A tryptophan on one of the target's helices lay in the middle of this binding site, among leucines and other greasy side chains, with charged residues around the rim. The target was a DUF1285 domain-containing protein from Myxococcia, and the binder was a helical minibinder of 63 residues. All structures and binding effects here are computed predictions, plausible but unmeasured.

Target sequence: MSDEALPFKLSRESRIRVDRDGHIWHEGERVLHPGLARTLARWIDLDDNGRYVMRNALDWCFVTVDHTPLVVRSVRLETDPSMRVEVELSDDSTEALDLSTVQVDPDGVVYAHVRGGKLLARFDRQPSFKFLEHVDTDDRGLMTFVLGTKTVRIAPLERGETLVPPAPPIRPVTGRT

Starting binder: MSEFIRRLREMLRRLLRRFRRFGGSDEVIEPMFRIFLAFPFFRSLAESGEYQKFKEEWREAMR

In silico complex, binder last:
């Protein structure tokens, strides 16, 4: 349905922009209505060519993303009843953080892949600090996340380095990889 | 064709009902309809006149 061919002269380009703080702008004006902003943010997606879109069940358009398509607004770290890290995103959704996707840049900004690894998210300043309170850095700069008995190596993001690619494939086909 | 327009109108109604909790003032309705014109099928609906009928229907229901 959303891939239905357009009538003559209709464009899928738009003047919708997601800024570095995860705020949505249309034609130079910020979308202030919270329900609308949440709905649009939940529609953010990638097409097959790696271009950002906003896509619903019936329609889609290309959008501009200045930095990351989503932003982590808060992080919750729990050890009881189980060890887990949850993030709240700029689309007002909550999900478990995949620690294997986490990178930290030289300025202490935390990044992760969310929505099953499909979309990159920058942590806001305060969730970055809260997450890093659980990261030990040794003399050589090696970072380890520690929460209860859970430990995970955290990859650095070097200055000027491109953010890591999307999450790895589910699993190689049995027999050949 | 008329099935697709019906589904599109139904989706717009569901979205507007979701947003009703925040008030139905022109300060909310106008920006919402304007941003949906960034989507080509909604824009096509607007050019047919159906979008304006739907917009006015919604404004009337919110009085």
């Amino acid at each position: 349905m959303s891939d239905e061919a357009l009538p003559f002269k209709l464009s899928r380009e738009s003047r919708i922009r997601v800024d570095r703080d995860g705020h949505i702008w249309h034609e130079g004006e910020r979308v202030l209505h919270p329900g609308l902003a949440r709905t649009l943010a939940r529609w953010i997606d990638l097409d097959d060519n790696g271009r950002y879109v906003m896509r619903n069940a019936l329609d889609w358009c290309f959008v501009t993303v200045d930095h990351t398509p989503l932003v982590v607004r808060s992080v919750r770290l729990e050890t009881d009843p189980s060890m887990r890290v949850e993030v709240e995103l700029s689309d007002d959704s909550t999900e478990a953080l995949d620690l294997s996707t986490v990178q930290v840049d030289p300025d202490g900004v935390v990044y992760a892949h969310v929505r099953g690894g499909k979309l990159l998210a920058r942590f806001d300043r305060q969730p970055s600090f809260k997450f890093l309170e659980h990261v030990d850095t040794d003399d050589r700069g090696l970072m380890t996340f520690v929460l209860g008995t859970k430990t995970v190596r955290i990859a650095p993001l070097e200055r000027g380095e491109t953010l890591v690619p999307p999450a790895p494939p589910i699993r190689p086909v049995t027999g050949r990889t | 064709m008329s099935e697709f327009i019906r589904r599109l109108r139904e989706m717009l109604r569901r979205l507007l009902r979701r947003f009703r909790r925040f008030g139905g003032s022109d300060e909310v309705i106008e920006p919402m309809f304007r941003i949906f014109l960034a989507f080509p099928f909604f824009r096509s609906l607007a050019e047919s006149g159906e979008y304006q009928k739907f917009k006015e229907e919604w404004r009337e229901a919110m009085r």

That tryptophan was the target's W43. Each trial mutated the running best, initially the starting binder, and was compared with it.

Trial 1 combined M32->K and R43->Q. The binder's M32 had rested on target L36, and its R43 had hydrogen-bonded to the backbone of target S11. Predicted affinity was far lower, and the variant could not be placed reliably. A charge beside a leucine may have been costly, as may a glutamine's shorter reach, but the two effects could not be separated.

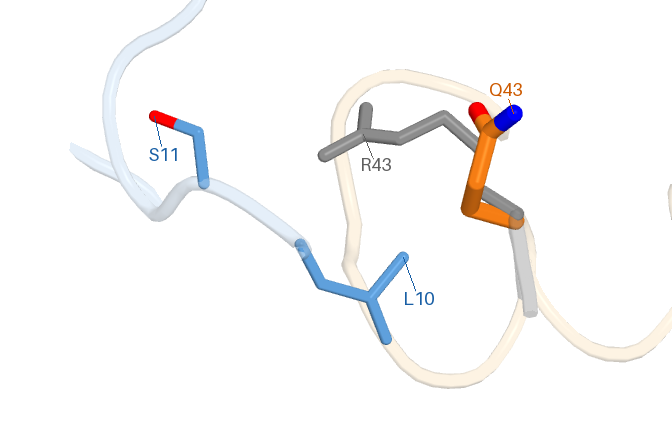
R43->Q near target L10 and S11; in all close-ups the old side chain is gray, the new one orange and the target's residues blue. Only one of the repeated predictions is pictured each time, with dashes for its possible hydrogen bonds; the description keeps to bonds found in a majority of the models.

Trial 2 made F19->Q, P40->G and F41->N. F19 had covered target H33, G35 and L36, while P40 lay against target L6, L10 and R12. F41 had touched target E4, L6 and D59, also bonding to D59 through its backbone. The set was predicted to impair binding severely, leaving no dependable pose. Losing two aromatic rings and a rigid proline probably sacrificed both nonpolar surface and local shape.

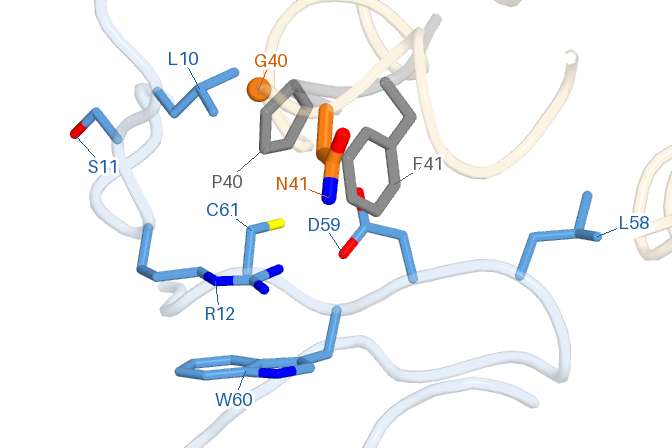
P40->G and F41->N, with target L10, S11, R12 and L58 through C61.

Trial 3 tried F41->A alone, removing the ring that had met target E4, L6 and D59. Predicted affinity was about the same, and the starting binder stayed the running best. A41 kept both its contact with D59 and the backbone hydrogen bond. Elsewhere, binder L15 gained target T39 and binder F36 lost target W43. The ring seemed dispensable, perhaps because a main-chain bond needs no large side chain.

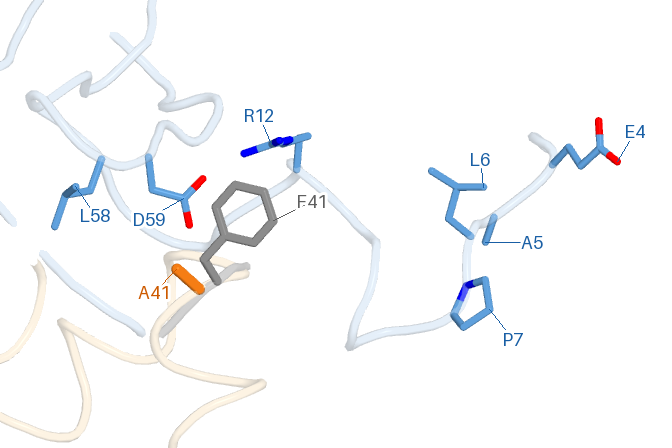
F41->A, with target E4 through P7, R12, L58 and D59.

Trial 4 paired F39->L with F41->I, again replacing the ring beside target D59. F39, in a binder loop, had nestled among target L40, W43, M54, D59, W60 and C61. This pair was predicted to impair binding greatly, and no trustworthy complex emerged. Since position 41 had tolerated alanine, suspicion fell on leucine underfilling the F39 pocket, although a branched isoleucine could have caused trouble of its own.

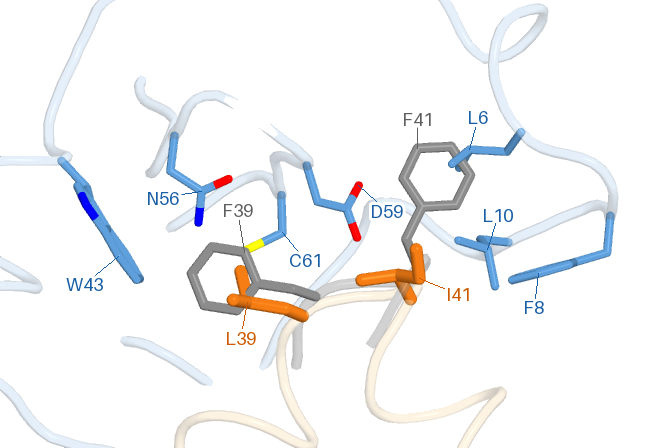
F39->L and F41->I, with target L6, F8, L10, W43, N56, D59 and C61.

Trial 5 brought together F19->R, F22->Y and P40->F. Both phenylalanines had leaned on target H33, with F19 also covering G35 and L36, and the proline had sat by target L6, L10 and R12. Predicted affinity was much lower, with no convincing placement. An arginine on a largely nonpolar patch and a bulky ring replacing proline were both plausible causes.

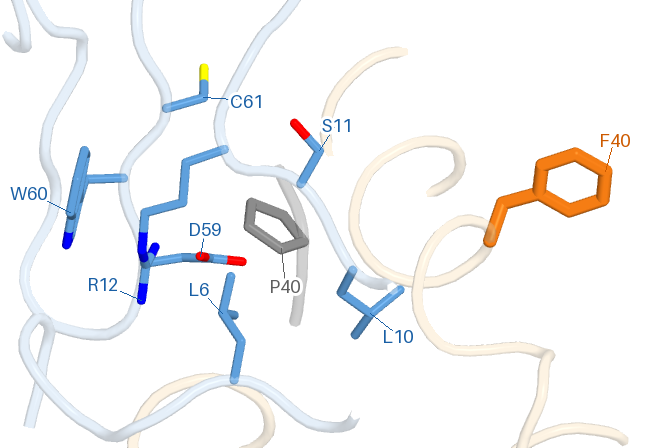
P40->F, with the variant laid onto the earlier pose, near target L6, L10, S11, R12 and D59.

In trial 6 the mutations were F19->G and F42->Y. F19 had supplied the ring over target H33, G35 and L36, and F42 a backbone hydrogen bond to target D59. Together they were predicted to impair binding badly, and the pose became uncertain. Glycine would have uncovered the patch and could have loosened the first helix, though the tyrosine's part remained unknown.

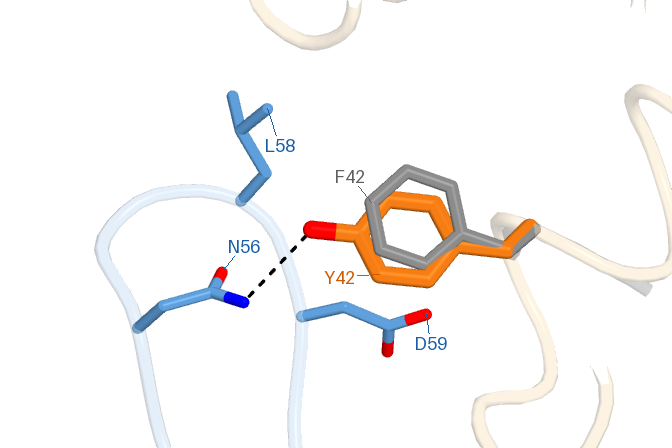
F42->Y, with target N56, L58 and D59.

Trial 7 introduced R7->H, F39->Q and F41->M. R7 had lain along target L58, F39 had occupied the pocket lined by target W43 and W60, and F41 had adjoined target D59. Predicted affinity was far lower, again without a credible pose. A polar glutamine seemed a poor match for that greasy pocket, but no mutation was isolated.

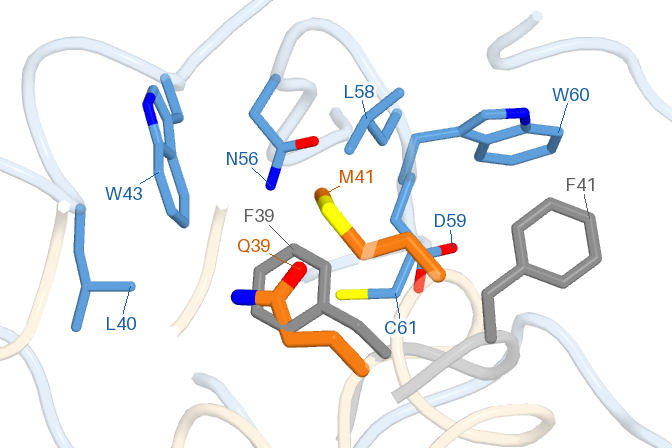
F39->Q and F41->M, with the variant laid onto the earlier pose, near target L40, W43, N56 and L58 through C61.

Trial 8 made R59->L in the binder's fourth helix, where the arginine had no lasting contact with the target. Predicted affinity was higher, and this became the running best. The leucine made no steady contact either. However, binder R7 gained a hydrogen bond to the backbone of target A57, binder L15 reached target T39, and binder F22 met target R38. The effect was presumably indirect, perhaps through how the helices settled together.

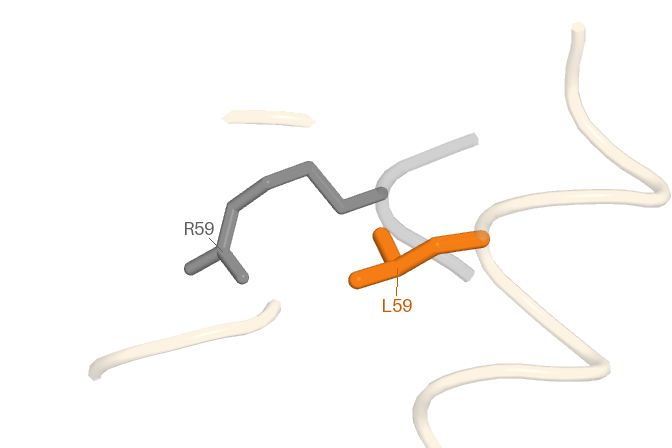
R59->L, with no target residue close enough to be drawn.

Trial 9 tested R7->F and M11->R. Both old side chains had touched target L58, and R7 also carried the bond to target A57. The pair was predicted to impair binding sharply. F7 made no steady contact, while R11 still lay on L58. Binder F41 picked up L58, but binder F4 lost it and binder V28 lost target L36. Giving up a hydrogen bond while placing a charge against leucine may explain the drop.

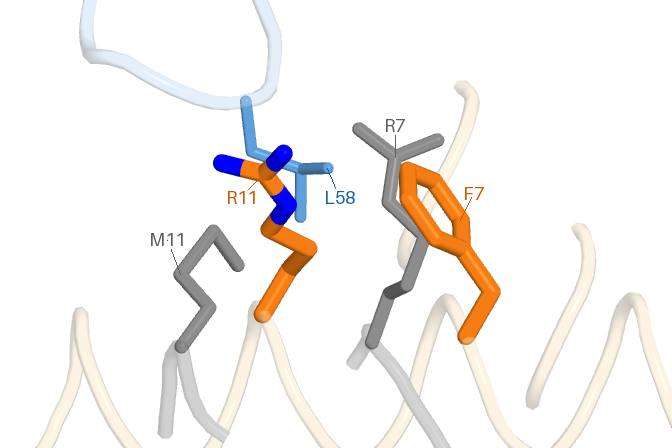
R7->F and M11->R beside target L58, with the old binder laid onto the new pose.

Trial 10 was V28->H, at a valine in the second helix that had touched target H33 and L36. Predicted affinity came out much lower. The histidine kept only H33, binder F22 lost that residue, and binder R7 lost its bond to target A57. Binder F42 gained packing on target D59, but binder R18 now sat near the like charge of target R38. The larger, more polar ring probably disturbed a snug fit.

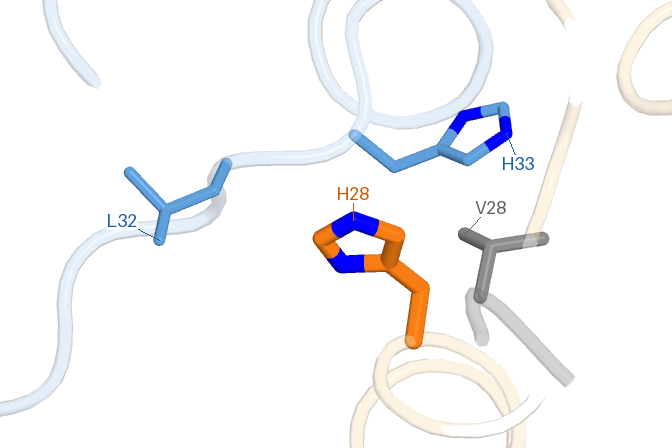
V28->H near target L32 and H33, with the old binder laid onto the new pose.

Trial 11 changed only P40->H, replacing a proline then seated against target L10, R12 and D59. This was enough to give a far lower predicted affinity and no reliable pose. Proline's compact ring and restricted backbone likely suited the start of the third helix. That would also fit the earlier variants carrying glycine or phenylalanine here.

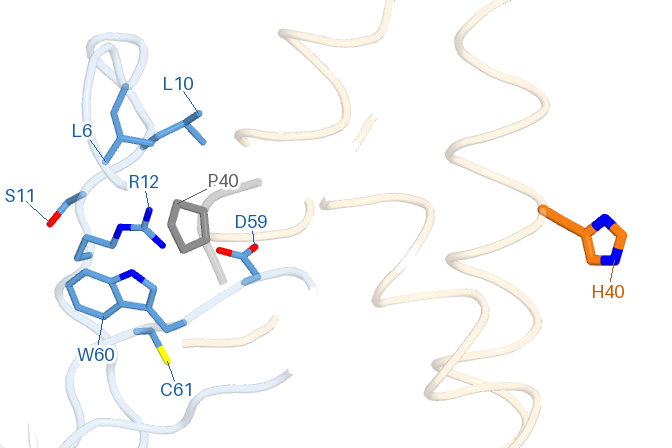
P40->H, with the variant laid onto the earlier pose, near target L6, L10, S11, R12 and D59.

Trial 12 combined R18->E and F22->Y. R18 had no steady partner, whereas F22 lay across target H33, P34, G35 and R38. The pair was predicted to improve binding and was carried forward. E18 formed a salt bridge with R38, and Y22 hydrogen-bonded to the same arginine while still covering H33, P34 and G35. Binder I35 lost target L36. Both new side chains seemed to complement R38, so neither could take sole credit, but the tyrosine now looked an unlikely culprit in trial 5.

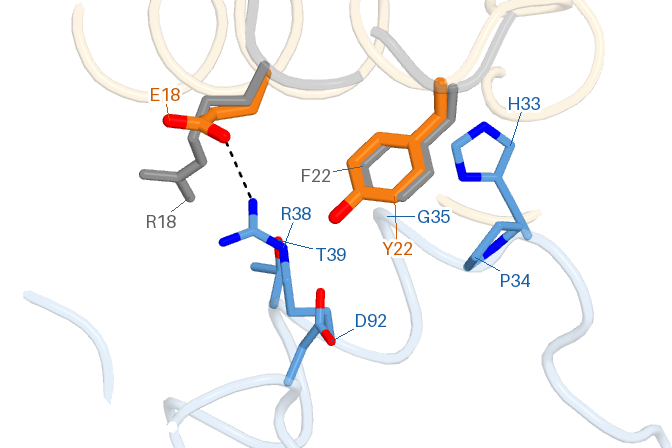
R18->E and F22->Y, with target H33, P34, G35, R38, T39 and D92.

Trial 13 placed G24->V in the loop after the first helix, where the glycine had only grazed target H33. Predicted affinity was far lower. The valine found no steady partner. Binder G23 gained a backbone bond to H33 and binder I35 regained target L36, but I35 lost target I16, binder R7 lost target L58, and binder F36 lost target W43. Such scattered changes suggested that the turn relied on glycine's backbone freedom to position the helices.

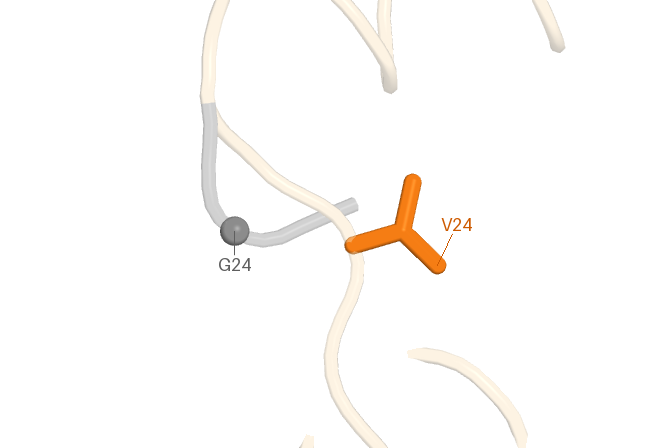
G24->V, with no target residue near enough to be drawn.

Trial 14 made L15->I, at a leucine resting on target T39. The swap was predicted to impair binding greatly. I15 touched both T39 and target W43, binder Y22 packed against target R38, and binder F42 made a backbone bond to target D59. Binder R21 also came close to R38, a possible repulsion. The contacts did not really explain so large a loss, although isoleucine's branching near the backbone may have suited the helix less well.

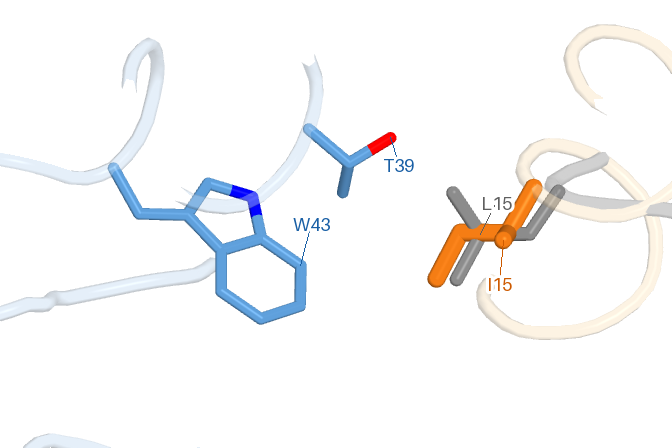
L15->I, with target T39 and W43.

Trial 15 joined L8->F, A38->S and F54->L. L8 had touched target L58, A38 had touched target I16, and F54 had no steady target contact. Predicted affinity was higher, making this the running best. F8 and S38 kept the same partners, and L54 stayed off the interface. Binder M11 traded target N56 for W43, binder Y22 packed on target R38, and binder F42 settled onto target L58. Fuller packing around L58 may have helped, though the gain belonged to the three together.

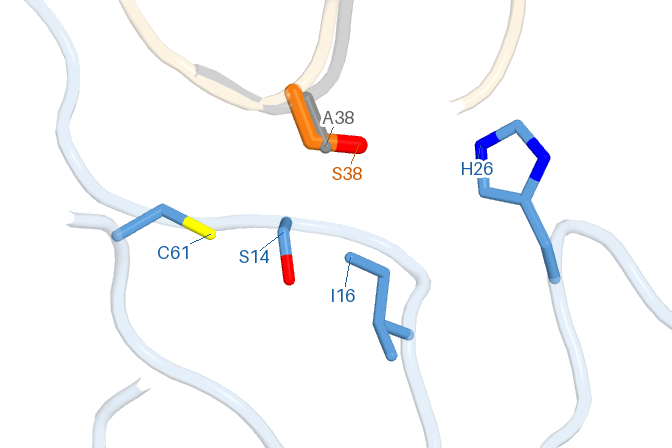
A38->S, with target S14, I16, H26 and C61.

Trial 16 tried F19->M, at the ring over target H33, G35 and L36. Predicted affinity was essentially unchanged, so the running best kept its phenylalanine. Methionine held G35 and L36 and exchanged H33 for target T39. A sizeable nonpolar side chain apparently sufficed, consistent with the losses in variants that included glutamine, arginine or glycine here.

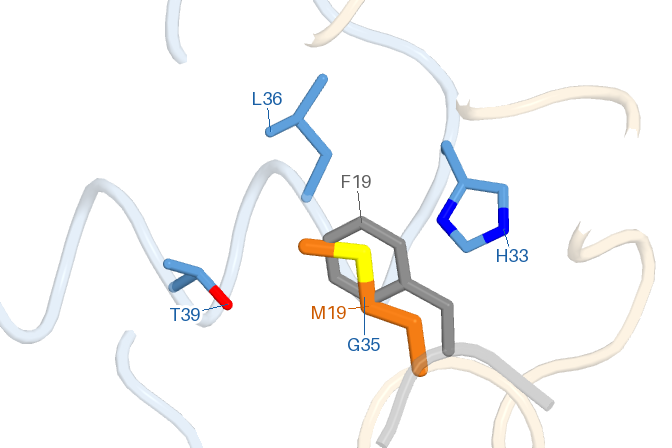
F19->M, with target H33, G35, L36 and T39.

The best design overall came from trial 15 and carried L8->F, R18->E, F22->Y, A38->S, F54->L and R59->L. Its predicted affinity was far higher than the starting binder's, and its interface was modelled with confidence.

Final binder: MSEFIRRFREMLRRLLREFRRYGGSDEVIEPMFRIFLSFPFFRSLAESGEYQKLKEEWLEAMR

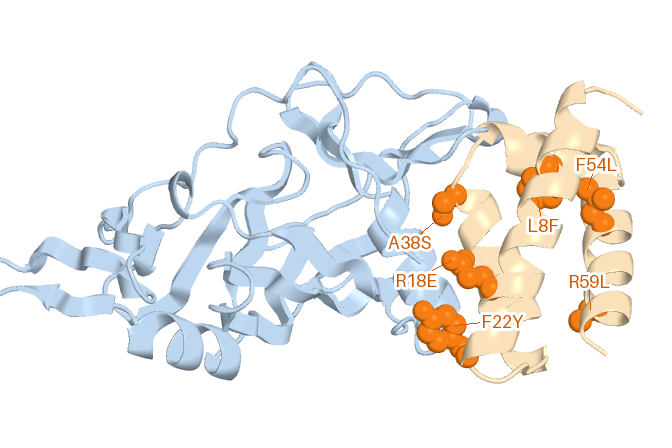
The final complex, with the target pale blue, the binder pale orange and the side chains that differ from the start as orange spheres.

The predictions favored a nonpolar core with polar partners at its edge. On the binder, that meant a large aromatic at position 39 against target W43 and W60, though this was never tested alone, followed by proline at 40. Position 41 could be small, with its backbone bond to target D59 intact. Binder F4, F8, M11 and F42 gathered around target L58, while R7 bonded to target A57. The target's H33 to T39 stretch was best served by leucine at binder position 15, phenylalanine or methionine at 19, and valine at 28, with glutamate at 18 and tyrosine at 22 together engaging target R38.

The changes to avoid, by these predictions, were histidine at binder position 28 or 40, isoleucine at 15, and valine in place of the loop glycine at 24. Charged or polar replacements on the greasy patches also fared poorly, though always in company with other mutations.